Designing a minibinder for a Limisphaerales TfoX N-terminal domain-containing protein

Target sequence: MADGSFSQFVREQLDGLPGIAFRRMFGGEGLYLGETFFGILHRGRLYFKTDAASRPDYEAAGMGPFQPNARQCLPAYREVPAAVLEDAAQLSTWAMRAAQCHPQSKAKRSARRRPRR

Starting binder sequence: SELEILRRFLIKEGSSVAALFMETLEDYEKEGESGEEIVKYDRMEMRDLFPEFLEEYEKFVESQ

The predicted pose of the binder on its target:
């Protein structure tokens, strides 16, 4: 399936999200809300950032991790289920959850909390 | 330039992670994208996806 058609579909589904932006990344596109990176479009599939709270919903739908090549597996990013993808309201809800997720490094960073930002 | 420093780092590393960022770099160079913008977003993506890779990149930058 052509990446351009899928990219346009995803853009239309997420059109209502203020600050949504797409940039080229790894032969596909990275998705941002403002300057928060939260999603990946790659080879006709959409992946969202997950954390310990949200990942079970993706796993329950049987969705696997983003694998940009044969050697890399990014388990914090999971494929968005087709049922979610086809429902713009639900897709936007999942996108906003993804933008609020903190990767596993946040837990490590929180334990080290030091000077303010 | 920041872009040339990034390119040198990616070549030096030669890893499968570096290859992902090299692909993005090559795409943006064909389009004439600002090197500053490329580096800005690459750092954000490294931070989120490959934090140890970002640490190595930042050390490399400081050594330049």

Every structure and every verdict on binding here comes from computation, not from experiment.

Problem: How does a candidate with the binder replacements E23->K, Y28->D and E45->L compare with the starting design?

Solution: It outperforms the start in silico, and all three replacements carry forward. In helix 2, D28 trades tyrosine's packing and backbone hydrogen bond for a salt bridge to target R24, while K23, like E23, only grazes the target. In helix 3, L45 gives up a hydrogen bond to target Y32 but still rests against target M25 and F37, greasy neighbors that plausibly suit leucine. No single replacement can take the credit.

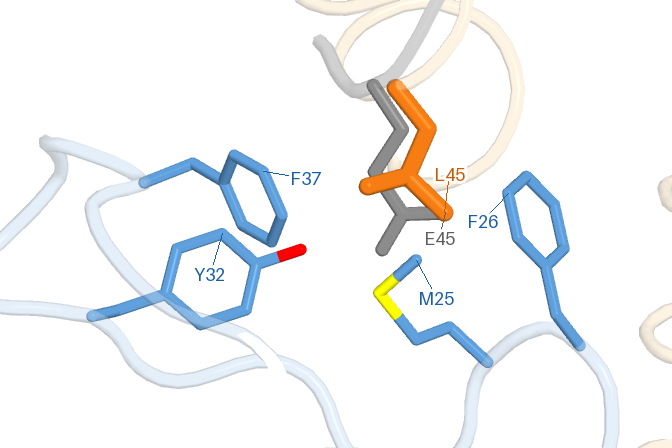
E45->L beside target M25, F26, Y32 and F37, with the old side chain gray, the new one orange and target residues blue. The close-ups each come from a single predicted structure, whose polar contacts are dashed; the text follows the consensus of the predictions, so the two can differ.

Problem: What happens when the best design so far receives A19->Q, E31->R and Y41->H?

Solution: The candidate underperforms badly in silico. Binder position 19 makes no lasting contact either way. H41 hydrogen-bonds to target R23 but loses tyrosine's packing against target Y32. R31 hardly reaches target R24, where E31 lay snugly, and binder D28 and E33 lose their salt bridges. Adding positive charge near the target's arginines may be the cost.

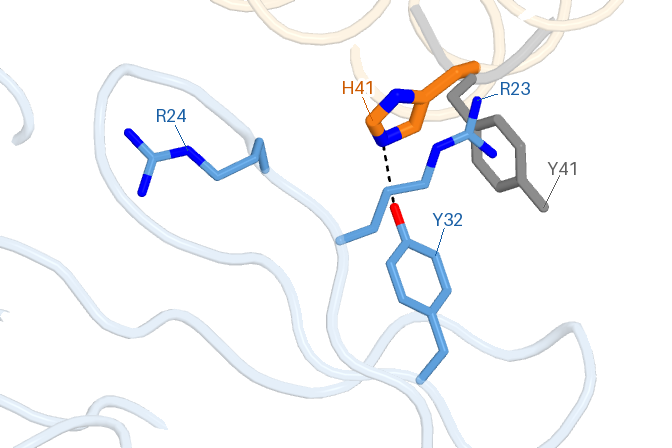
Y41->H with target R23, R24 and Y32.

Problem: What do P51->R, E55->S and E56->R do in binder helix 4?

Solution: In silico this candidate underperforms by a wide margin, and no reliable complex is predicted. Binder P51 had rested against target S105 and A107, while the glutamates contributed little or no contact. Losing the proline or shifting the charge could be responsible.

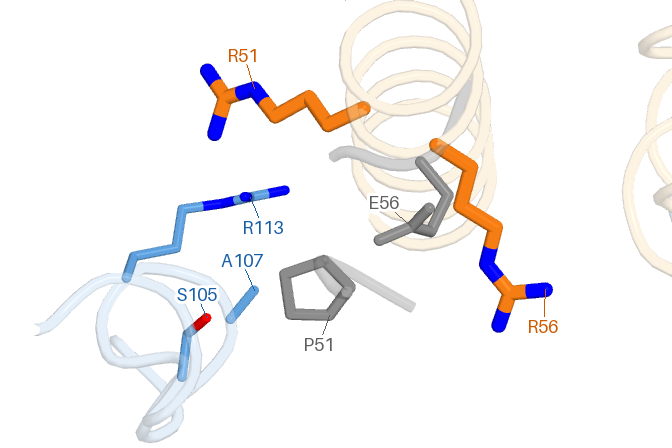
P51->R and E56->R, laid onto the earlier design's pose, with target S105, A107 and R113.

Problem: How does Y41->L fare on its own?

Solution: It underperforms the best design so far in silico. Leucine keeps tyrosine's contact with target R23, but both it and binder M44 lose touch with target Y32. A shorter side chain without a ring seems to fill this site less well.

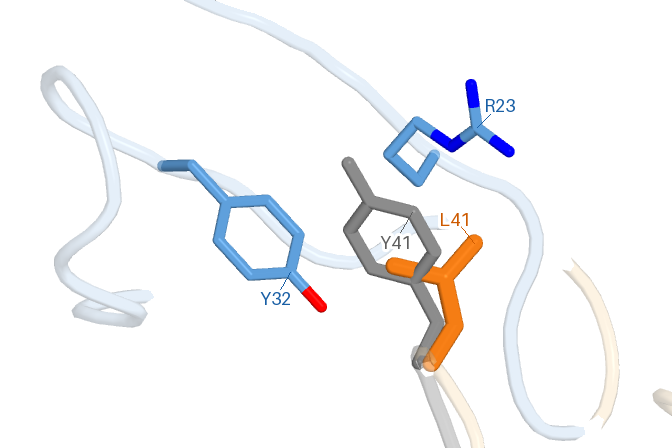
Y41->L with target R23 and Y32.

Problem: What follows from combining L20->G, E33->A and D48->Q?

Solution: The result heavily underperforms in silico. Glycine strips away the side chain that lay against target F26 and P68, and may also loosen helix 2. Alanine in the binder's loop cannot keep the salt bridges to target R23 and R24. Q48 touches target F37 much as D48 did, so the first two replacements are the likelier causes.

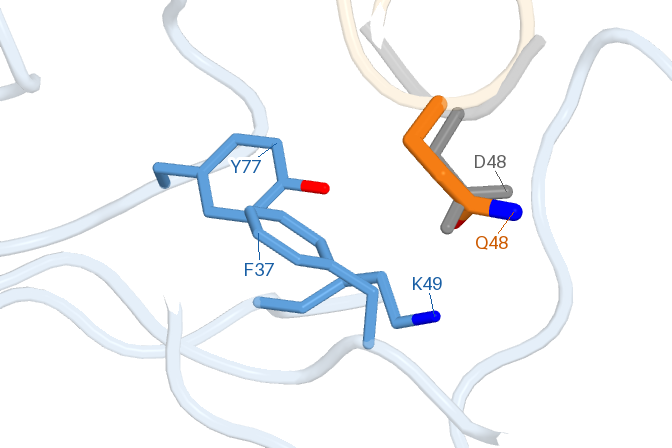
D48->Q with target F37, K49 and Y77.

Problem: How do E31->R and Y41->H perform with A19 left in place?

Solution: The pair underperforms in silico, though less severely than the earlier trio. Binder H41 now hydrogen-bonds to target Y32 as well as R23. But R31 again only brushes target R24, which loses its salt bridges to binder D28 and E33.

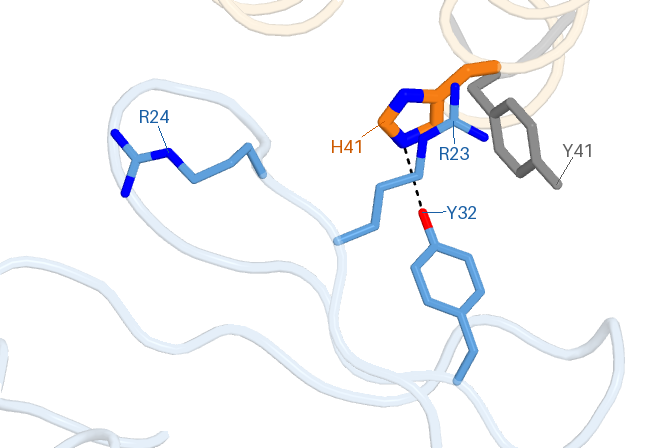
Y41->H in this candidate, with target R23, R24 and Y32.

Problem: What is the effect of Y41->F alone?

Solution: Phenylalanine underperforms tyrosine by a long way in silico, leaving the binder's placement uncertain. Only a hydroxyl is removed from the ring that lay against target R23 and Y32. The contacts do not explain so large a drop, especially since leucine here still gives a predicted complex.

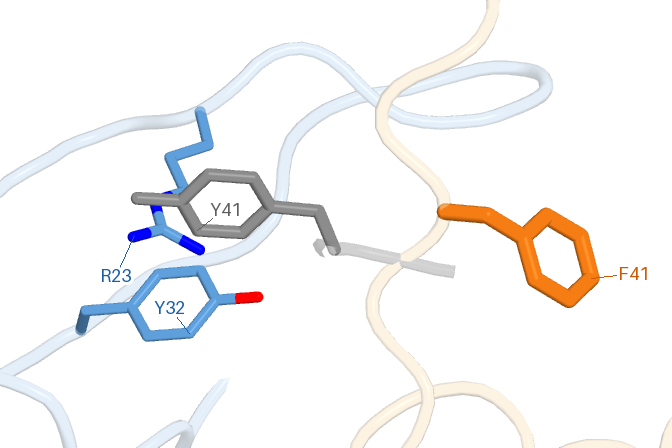
Y41->F with target R23 and Y32.

Problem: How does a candidate with M44->L, P51->W and E52->L compare?

Solution: It greatly underperforms in silico, with no dependable binding arrangement. Binder M44 had leaned on target Y32, P51 had met target S105 and A107, and E52 had skimmed target K106 and A107. Both candidates that replace P51 lose their placement, but neither isolates the proline.

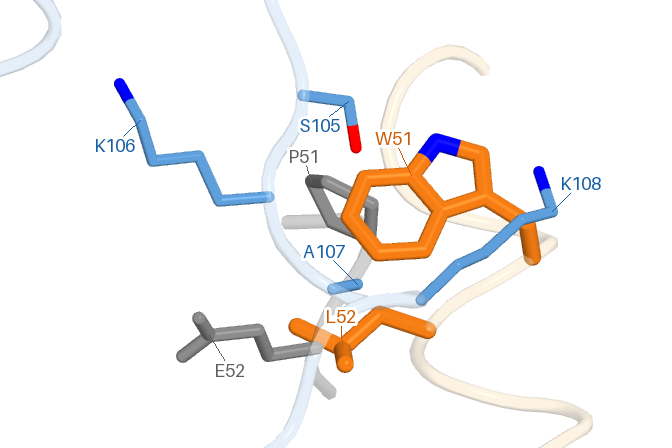
E52->L and P51->W, laid onto the earlier design's pose, with target S105, K106, A107 and K108.

Problem: What comes of L20->I with D27->E in binder helix 2?

Solution: Together they underperform sharply in silico, and the complex cannot be modelled with confidence. L20 had nestled against target F26 and P68, while D27 lightly touched target R24 and G27. Isoleucine branches nearer the backbone and may suit a helix less well, but either replacement could be responsible.

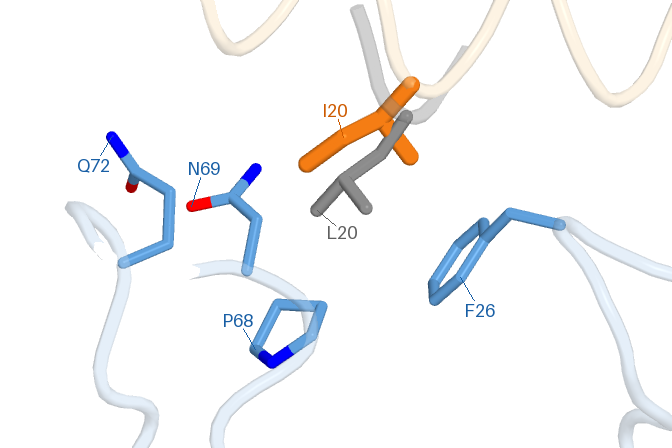
L20->I with target F26, P68, N69 and Q72.

Problem: What does E31->R do by itself?

Solution: In silico, it underperforms the best design so far by a large margin. The new arginine lies against target R24, as the glutamate did, but now like charges sit together, and binder D28 loses its salt bridge to R24. Repulsion is a reasonable inference, and this replacement may account for the losses in both earlier candidates that contain it.

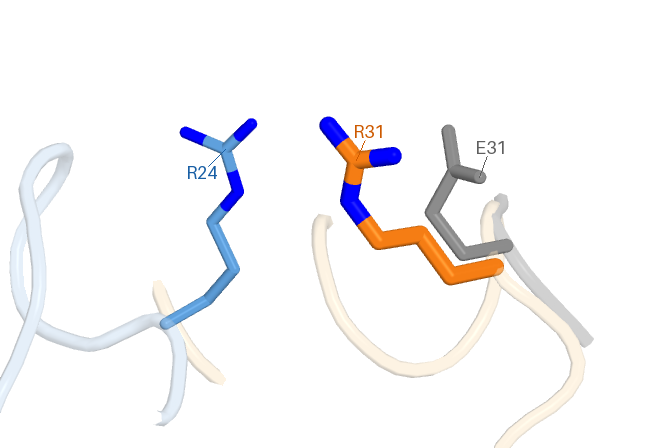
E31->R with target R24.

Problem: How does the binder respond to F21->Y and E33->D?

Solution: This candidate underperforms steeply in silico and has no trustworthy docked position. Binder F21 had contacted target F26, and E33 had bridged to target R23 and R24. An added hydroxyl may disturb the aromatic packing, or a shorter acid may fall short of the arginines.

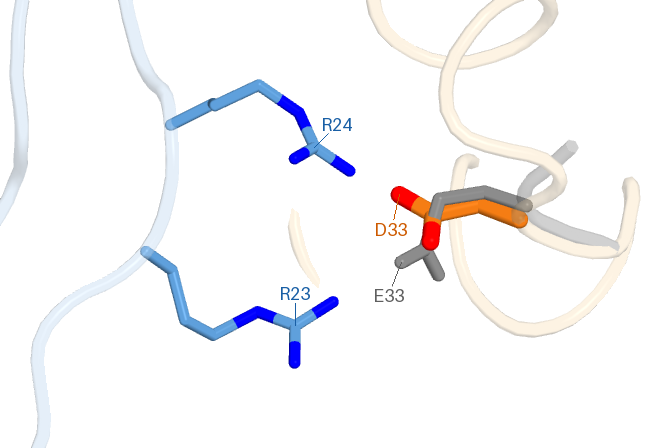
E33->D, laid onto the earlier design's pose, with target R23 and R24.

Problem: What happens with S16->D and F21->V?

Solution: The two markedly underperform in silico. Binder D16 gains a salt bridge to target R71 but gives up serine's hydrogen bond to target Q72. V21 no longer reaches target F26, and binder L45 shifts from target F37 to F26. The new charge pair apparently cannot offset these losses.

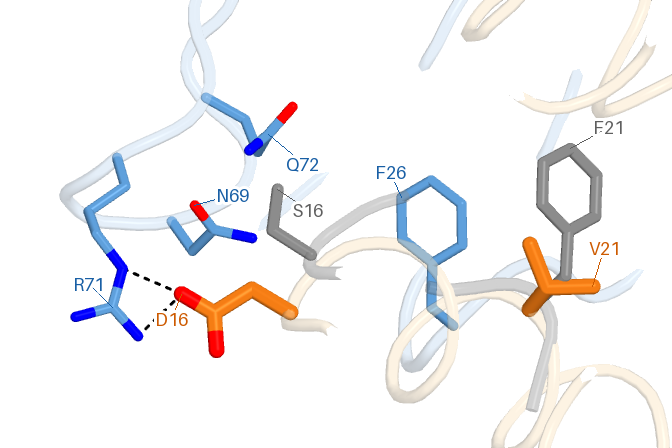
S16->D and F21->V with target F26, N69, R71 and Q72.

Problem: How does Y41->H fare when paired with D48->E?

Solution: This pairing outperforms the best design so far in silico, and both replacements are kept. Binder H41 leaves target Y32 but lies against target R23 and hydrogen-bonds to it. E48 stays beside target F37 and, probably through its extra length, forms a salt bridge with target K49. Binder E31 also takes over from E33 in bridging to target R24. Histidine is thus compatible with a gain, though its own share is unknown.

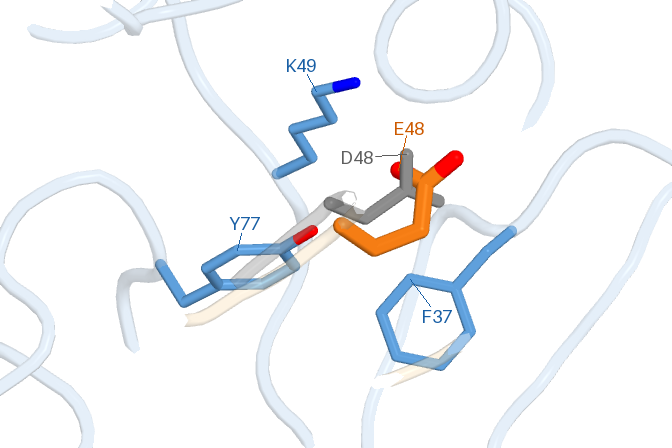
D48->E with target F37, K49 and Y77.

Problem: What do S16->N, T24->S and H41->Y do to the best design so far?

Solution: They underperform it drastically in silico. Binder N16 still touches target R71 but loses the hydrogen bonds to target N69 and Q72. S24 keeps the hydrogen bond to the backbone of target F26 but, lacking threonine's methyl, loses contact with target M25. Y41 regains target Y32 at the expense of the hydrogen bond to target R23. Any of these could contribute.

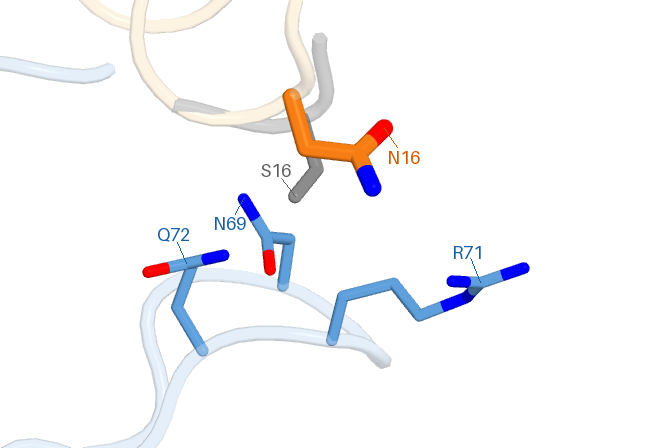
S16->N with target N69, R71 and Q72.

Problem: What is the effect of D42->L in binder helix 3?

Solution: Leucine outperforms aspartate in silico and is carried forward. Neither residue makes persistent contact with the target. Elsewhere, binder D27 gains a salt bridge to target R24 while binder E37 loses one to target R23. The contacts do not really explain the gain, though leucine favors helices more than aspartate does and may steady the fold.

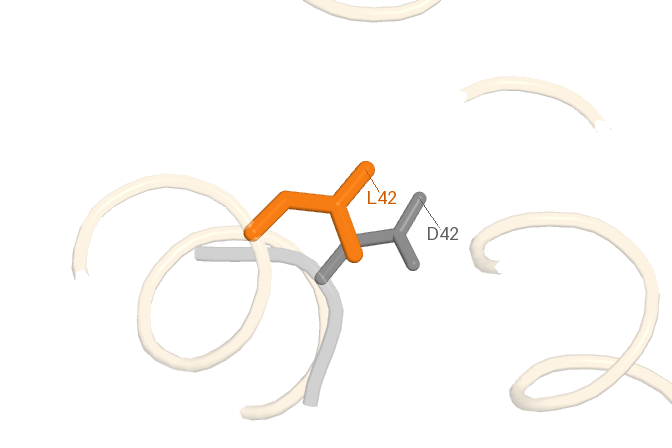
D42->L, with no target residue close enough to be drawn.

Problem: How does a candidate with L20->I, D27->Y and E55->G compare?

Solution: It underperforms by a wide margin in silico. Binder I20 keeps leucine's contacts, and position 55 stays clear of the target. Y27 swaps the salt bridge to target R24 for a hydrogen bond and spreads over target M25 and F26, while binder F21 and F50 lose contact with F26. The tyrosine may crowd them out, though it is not tested alone.

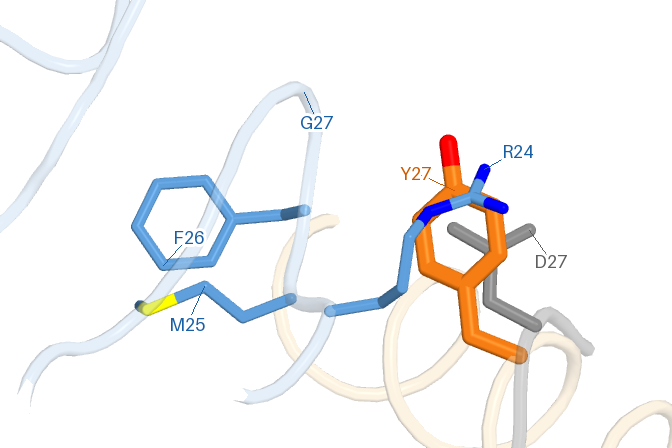
D27->Y with target R24, M25, F26 and G27.

The overall best design carries E23->K, Y28->D, Y41->H, D42->L, E45->L and D48->E. It far outperforms the start in silico, and its interface is predicted with confidence.

Final binder sequence: SELEILRRFLIKEGSSVAALFMKTLEDDEKEGESGEEIVKHLRMLMRELFPEFLEEYEKFVESQ

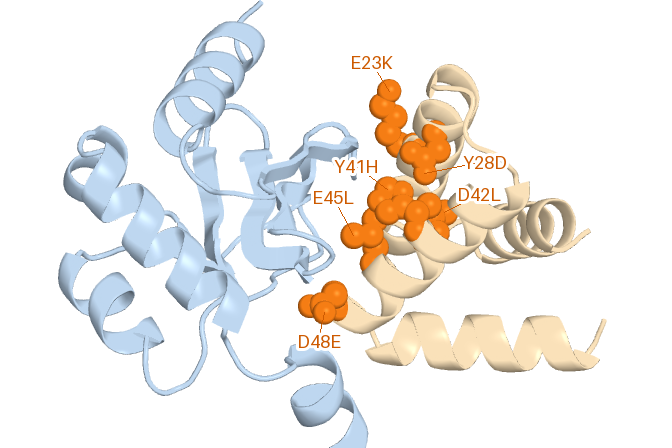
The whole final complex, with the target pale blue, the binder pale orange and side chains that differ from the start as orange spheres.

The predictions favor a hydrophobic center. Binder L20, F21, L49 and F50 surround target F26, while binder M44, L45 and L49 cover target F37. Around this center they favor acids facing the target's basic residues: binder D27 and E31 at target R24, binder D28 and E33 at target R23, and binder E48 at target K49.

The best predicted design also keeps serine at binder position 16 for hydrogen bonds to target N69 and Q72, and threonine at 24 against target M25 and the F26 backbone. At binder position 41, histidine and tyrosine both appear in improved designs, and leucine is preferred to aspartate at 42, away from the target.

The clearest things to avoid, as predicted from single replacements, are arginine at binder position 31 and leucine or phenylalanine at 41. Replacing binder S16, L20, F21, T24, D27, E33 or P51 also looks risky, although that evidence comes only from combined replacements.